# Minibinder design against a bacterial DUF2203 family protein

The target is a DUF2203 family protein from Bacteria.

Target sequence: MSARPPAPRTSKSPTSPASTASSSGPRSSPSRRRLEAQRDDRVMKFFTVAEAELLIPELEKVFDAVAELTAQAEVKAGSLRRRQATQDRDPAASAIERAQLQFLASGINQWLQKIVDLGALPKGVDPALVDFPSRLDGREVYLCWKLGDKKLTHYHAVGEGFSNRKPLPKRRPS

Starting binder sequence: RLSRAEAYEELAEEAERLAREALERDEYAGERERSNYYILRIPNFGGRSYWVLFRFDDGRPTLLLIFEARR

Backbone model:
């Protein structure tokens, strides 16, 4: 449970287990590996537009809290980086700031986990961005939500982003 | 088996790689403003999940924080 900026390094890695699982697997194609990595190892929920829209008020609550915590975390992370760079002379103050940063990170995780538990994919904080897995005409897509949207109006294909989003079909039987 | 510091360095490298790939796929709105905070999830690194909080500076990801995702 660590919440820290990356340390610079040692370039020596003693072992990198490249993957015995692949070698004993049958003739698994790379496509199966990419799909598993891309989607997490869980079963995806697919939302209708109506289901996703019902979640918008909860998303607004989550991202109000996350934006505040994120701003505070950036300040603490910056302060810790400066102390590390300038030979910290106050180890107790540094320990307090690290604990404060861990507390902020824990809060951010708790809020984001609510979105994950609903089956949605957080993508951004300020602007707040969420993708909902869905299907249109038998194809997997993401329904796009950005903070301020009161209805979902756009989608994009898997592997594309917000800039390539397309309008949802106007007439939808329910 | 990796030490904790070496595992963290590999996690940070993986996070940066994923953020660059997502930028190349244009997955993040607002990339041009550079001050926006983005989030991505690494679903399995050494059996654990992580959140990565980052921004883009001059088209490059700058990692703010990596922390474990938990139930």
């Amino acid at each position: 449970m660590s919440a820290r900026p990356p340390a610079p390094r040692t370039s020596k890695s003693p072992t990198s287990p490249a993957s015995t699982a692949s070698s004993s697997g049958p003739r698994s194609s790379p496509s199966r590996r990419r799909l598993e990595a891309q989607r997490d190892d869980r079963v995806m929920k697919f939302f209708t537009v109506a289901e996703a829209e019902l979640l918008i008020p909860e998303l607004e609550k989550v991202f109000d809290a996350v934006a505040e915590l994120t701003a505070q975390a950036e300040v603490k992370a910056g302060s810790l980086r400066r102390r590390q760079a300038t030979q910290d002379r106050d180890p107790a103050a540094s320990a307090i700031e690290r604990a404060q940063l861990q507390f902020l990170a824990s809060g951010i995780n708790q809020w984001l986990q609510k979105i994950v538990d609903l089956g949605a994919l957080p993508k951004g904080v300020d602007p707040a961005l969420v993708d909902f897995p869905s299907r249109l005409d038998g194809r997997e897509v993401y329904l796009c939500w950005k903070l301020g949207d009161k209805k979902l109006t756009h989608y994009h294909a898997v592997g594309e982003g917000f800039s390539n989003r397309k309008p949802l079909p106007k007439r939808r039987p329910s | 088996r990796l030490s904790r510091a070496e595992a963290y360095e590999e996690l940070a490298e993986e996070a940066e790689r994923l953020a660059r790939e997502a930028l190349e796929r244009d997955e993040y709105a607002g990339e041009r403003e550079r001050s926006n905070y983005y989030i991505l999830r690494i679903p399995n690194f050494g059996g654990r999940s992580y959140w990565v909080l980052f921004r883009f500076d001059d088209g490059r990801p700058t990692l703010l924080l990596i922390f474990e995702a938990r139930r």

None of these binders has been made or tested, and every structure and binding effect described here is a prediction.

## P43N

The first step makes the change P43N in the binder's first strand, and predicted affinity increases. P43 only grazes target D40, while the asparagine lightly touches target A37, Q38 and R39. The binder settles slightly differently, bringing its R71 near target R42, a pairing of positive charges that would not be expected to help.

These contacts do not explain the gain. One possibility is that removing proline, which restricts the backbone and lacks an amide hydrogen, lets the strand take a more suitable shape. This design becomes the reference, the best so far, on which further changes are made.

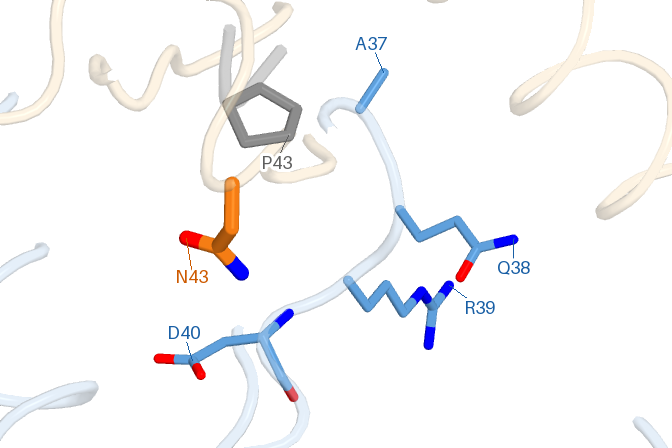
P43N near target A37, Q38, R39 and D40, with the old side chain in gray, the new one in orange and target residues in blue. Only one of the repeated predictions is pictured each time, with dashes for its possible hydrogen bonds; the text follows the consensus of the predictions, so the two can differ.

## E9D/W51Y

With E9D in the first helix and W51Y in the second strand, the binder is less likely to bind, by the model. W51 hydrogen-bonds to target N109 and lies against N109, L112, V116 and P122. The smaller tyrosine loses the hydrogen bond and the L112 contact, and only brushes the others. Binder R70 also loses its backbone hydrogen bond to target N109. Position 9 goes from no lasting contact to a light touch on target S11.

New contacts elsewhere, including a backbone hydrogen bond between binder D26 and target S163, do not compensate. Losing tryptophan's broad ring from a largely nonpolar patch is the likelier cause, although neither change is tried alone. Both are dropped.

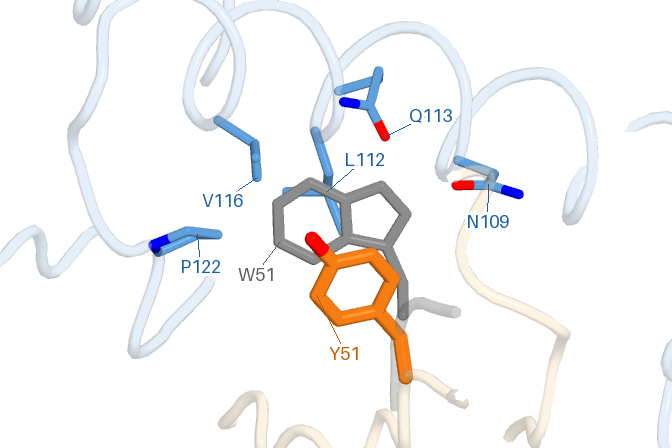
W51Y with target N109, L112, Q113, V116 and P122.

## Y37R/L53I

Predicted affinity increases when Y37R in the first strand is combined with L53I in the second. Y37 hydrogen-bonds to target E74 and pairs its backbone with target V125. The arginine forms a salt bridge with E74, keeps that backbone pairing and extends it to target D126, which it also rests against. A long, positive side chain suits a spot flanked by these acidic residues.

L53 sits against target T70, whereas isoleucine only skims T70 and V125. As the binder adjusts, its I39 reaches target G124, and its L65 trades target L101 for A73 and E74. The salt bridge and added backbone pairing plausibly account for the gain, but the changes are not separated. Both join P43N in the new reference.

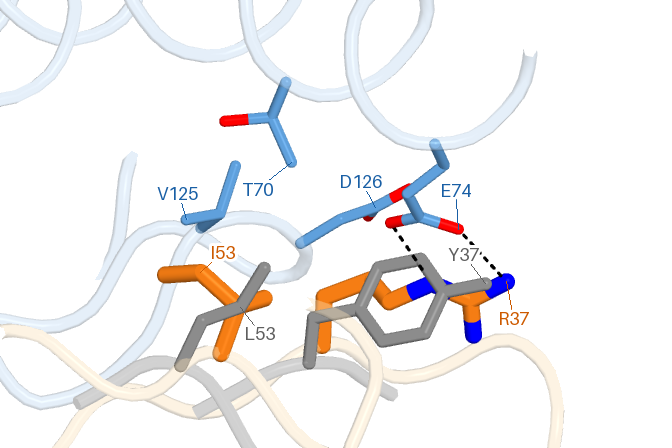
Y37R/L53I with target T70, E74, V125 and D126.

## S49D

S49D, in the second strand, leaves predicted affinity about the same. Neither serine nor aspartate keeps a contact with the target, so the added negative charge appears to have no steady partner there. The reference keeps S49.

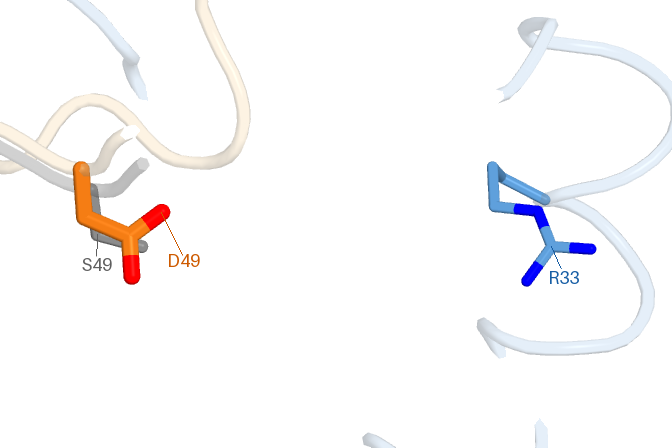
S49D with target R33.

## E14R

The model finds the binder about as likely to bind with E14R as without it. This first-helix position stays clear of the target with either side chain, which probably explains why reversing its charge matters so little. The change is not kept.

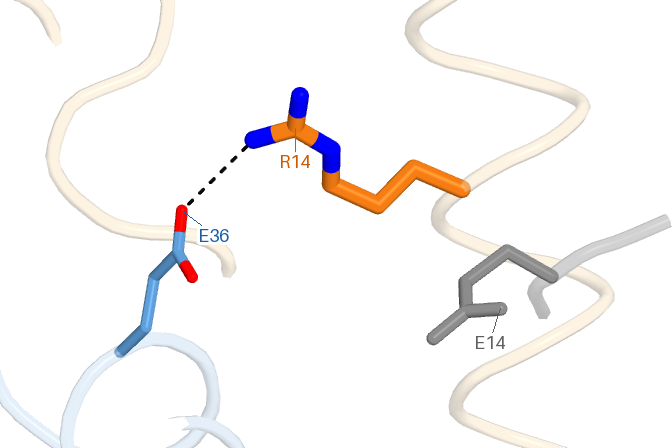
E14R with target E36.

## A5W

A5W, also in the first helix, makes no clear difference to predicted affinity. Alanine has no stable contact, and the much larger tryptophan only grazes target R4. Binder S35 gains a hydrogen bond to target D126, without a net benefit. A large ring probably needs a snugger fit to contribute, and A5 stays.

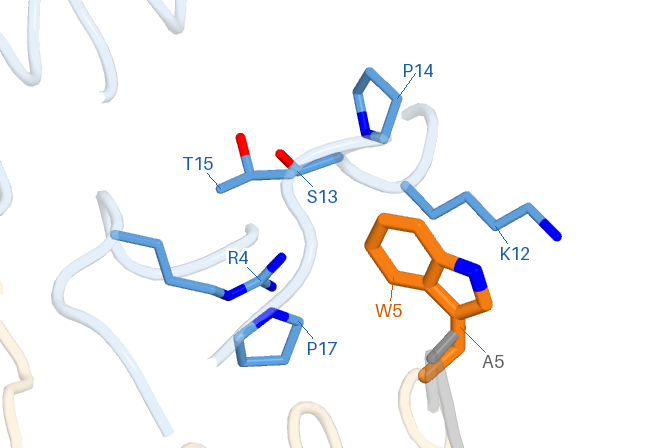
A5W with target R4, K12, S13, P14, T15 and P17.

## F45Y

Predicted affinity holds level with F45Y in the first strand. Neither ring engages the target consistently, so the added hydroxyl has no evident partner. Binder R37 stops resting against target D126 but retains its salt bridge and backbone pairing. The reference is unchanged.

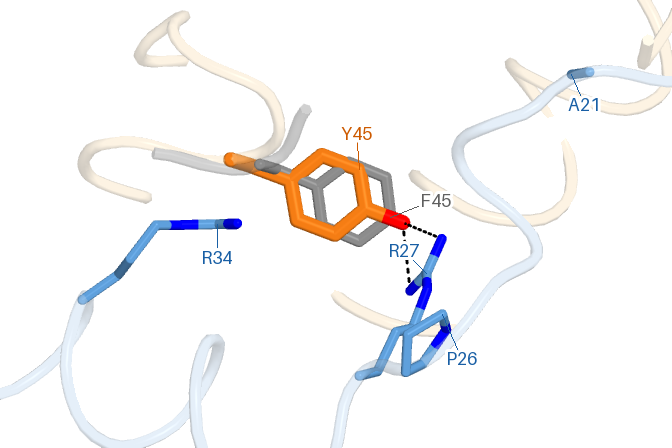
F45Y with target A21, P26, R27 and R34.

## R4E

After R4E in the first helix, the modelled likelihood of binding is much as before. The binder's R4 lies near the target's own R4, placing like charges together. Glutamate removes that pairing but forms no lasting contact in its place. The repulsion may be weak because this part of the target's N-terminal loop is probably mobile and exposed to water. The change is set aside.

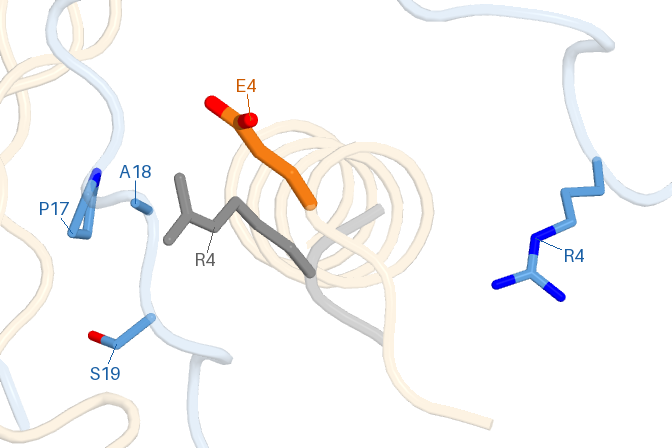
Binder R4E with target R4, P17, A18 and S19.

## A12R/I39V

Combining A12R in the first helix with I39V in the first strand gives about the same predicted affinity. Position 12 makes no sustained contact before or after. I39 lies against target L112 and the strand from P122 to V125, with backbone hydrogen bonding to K123. Valine, a carbon shorter, loses L112 but preserves the strand contacts and backbone pairing, which may be the more important part.

The binder also adopts a different orientation, so this is uncertain evidence that the two side chains are interchangeable. Neither change is carried forward.

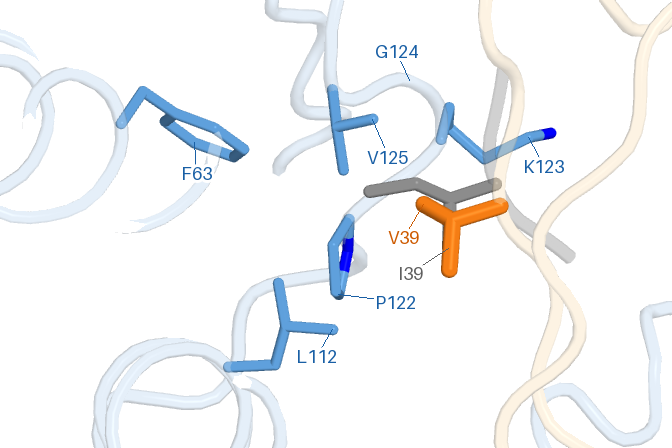
I39V with target F63, L112, P122, K123, G124 and V125.

## Y8R

Y8R, in the first helix, has little effect on predicted affinity. The tyrosine hydrogen-bonds to the backbone of target P5 and leans on P6, while arginine holds no contact. That these interactions can go at no clear cost suggests that this hold on the N-terminal loop contributes little. The reference retains Y8.

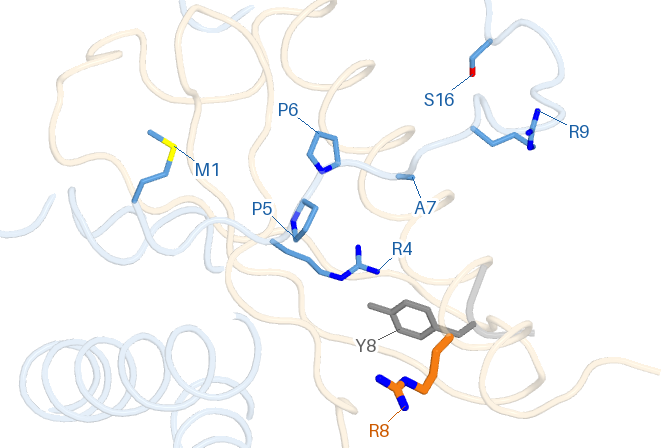
Y8R with target M1, R4, P5, P6, A7, R9 and S16.

## R41P/S49D

By the model, R41P/S49D makes the binder neither more nor less likely to bind. R41, in the first strand, lightly touches target Q113 and V116, and proline gives up those contacts. D49 again finds no partner. Since S49D alone is also neutral, R41 seems dispensable, even though proline often disturbs a strand. Neither change is adopted.

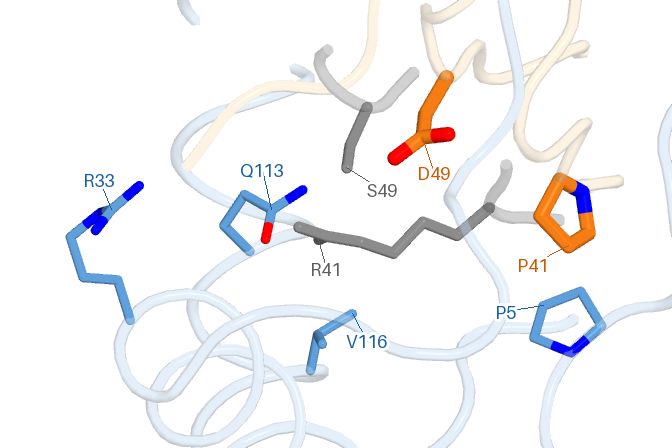
R41P/S49D with target P5, R33, Q113 and V116.

## R4E/A12R

Pairing R4E with A12R in the first helix leaves predicted affinity essentially unchanged. Position 4 exchanges its proximity to target R4 for a faint contact with target P14, and position 12 remains unengaged. Binder R37 lifts away from target D126 while keeping its bonds. As with R4E alone, relieving the like-charge pairing brings no evident benefit, and the reference stands.

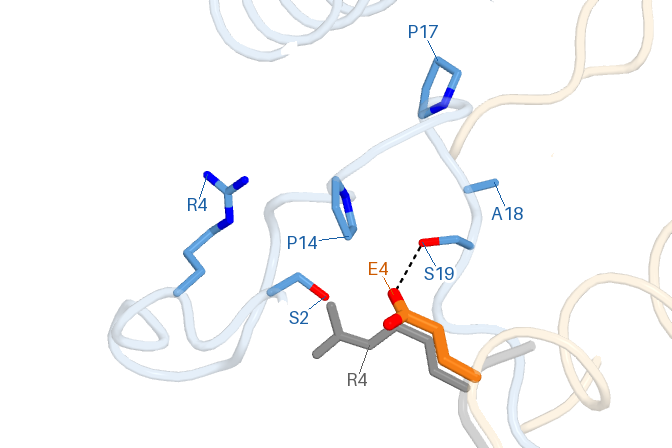
Binder R4E with target S2, R4, P14, P17, A18 and S19.

## A7Q

Predicted affinity stays about where it is with A7Q in the binder's first helix. Glutamine is longer than alanine and can form hydrogen bonds, but neither residue holds on to the target. The close fit of binder R37 against target D126 lapses again, apparently at little cost. The binder keeps A7.

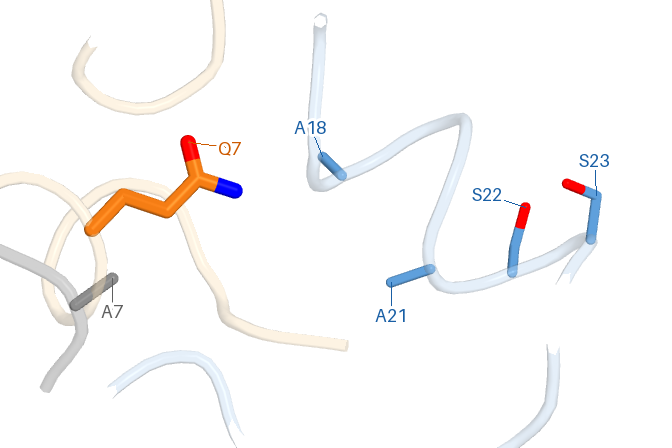
A7Q with target A18, A21, S22 and S23.

## Y8W

With Y8W, the binder is about as likely to bind as the reference, by the model. The tyrosine's contacts with target P5 and P6 give way to tryptophan lying against target M1 and R4. Binder E16 gains a salt bridge with target R9, while binder R37 eases off target D126.

Tyrosine, arginine and tryptophan all fare alike at position 8, suggesting that the loop it faces has little preference among them. The change is not retained.

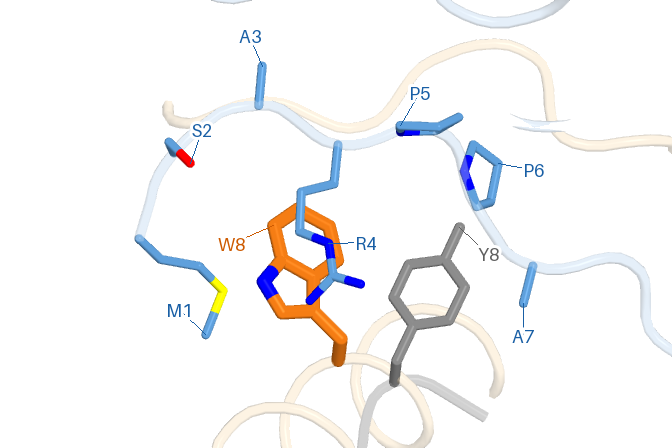
Y8W with target M1, S2, A3, R4, P5, P6 and A7.

## E16R

E16R, in the first helix, produces no appreciable change in predicted affinity. The glutamate only brushes target R9, and arginine makes no persistent contact. Reversing a charge near R9 might seem costly, but the original interaction is probably too loose to matter. E16 stays.

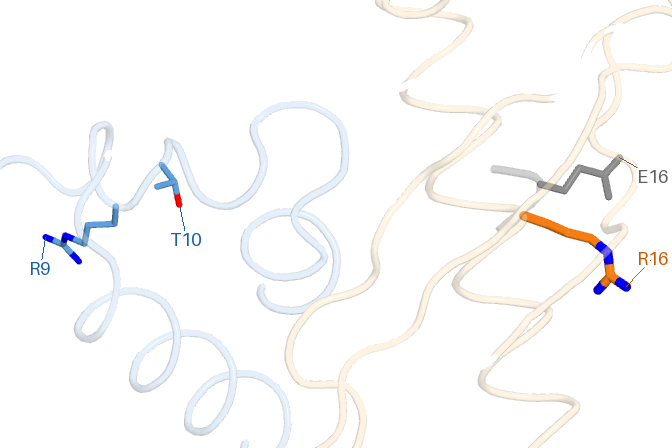
E16R with target R9 and T10.

## The overall best design

The best design is the reference from the third step, carrying Y37R/P43N/L53I. By the model, it is far more likely to bind than the starting binder, and its interface is predicted with confidence.

Final binder sequence: RLSRAEAYEELAEEAERLAREALERDEYAGERERSNRYILRINNFGGRSYWVIFRFDDGRPTLLLIFEARR

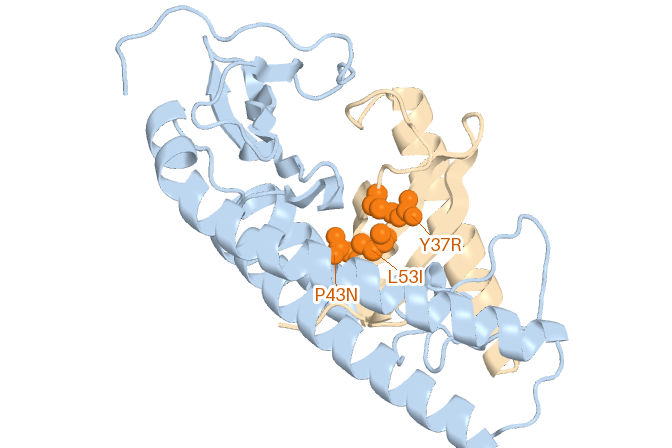
The whole final complex, with the target in pale blue, the binder in pale orange and side chains that differ from the start as orange spheres.

## What this target wants from a binder

The predictions favor a binder strand that pairs with the target's backbone at K123, V125 and D126. On that strand, they favor arginine at position 37, bridging to target E74, though it is only tried together with L53I. Position 39 suits a branched nonpolar residue, with isoleucine reaching target L112 and valine apparently tolerated. Asparagine is preferred to proline at position 43, for reasons the contacts leave open.

Binder position 51 appears to need a large aromatic that covers target L112, V116 and P122 and hydrogen-bonds to N109, as tryptophan does. Tyrosine there is best avoided, with the caveat that it comes paired with E9D.

Other modelled contacts are never changed directly, so their preferences are untested. Binder F67 provides a nonpolar ring against target A105, I108 and N109, and binder L65 rests on target A73 and E74. In a binder loop, D26 hydrogen-bonds to target F162 and S163, Y28 lies along target K123, and the small A29 fits against target L129 and F162.

The predictions give no reward for the added bulk or altered charges tried in the first helix, or for the changes at positions 41, 45 and 49. They favor preserving the contacts with the target's strand and helices over pursuing its N-terminal loop.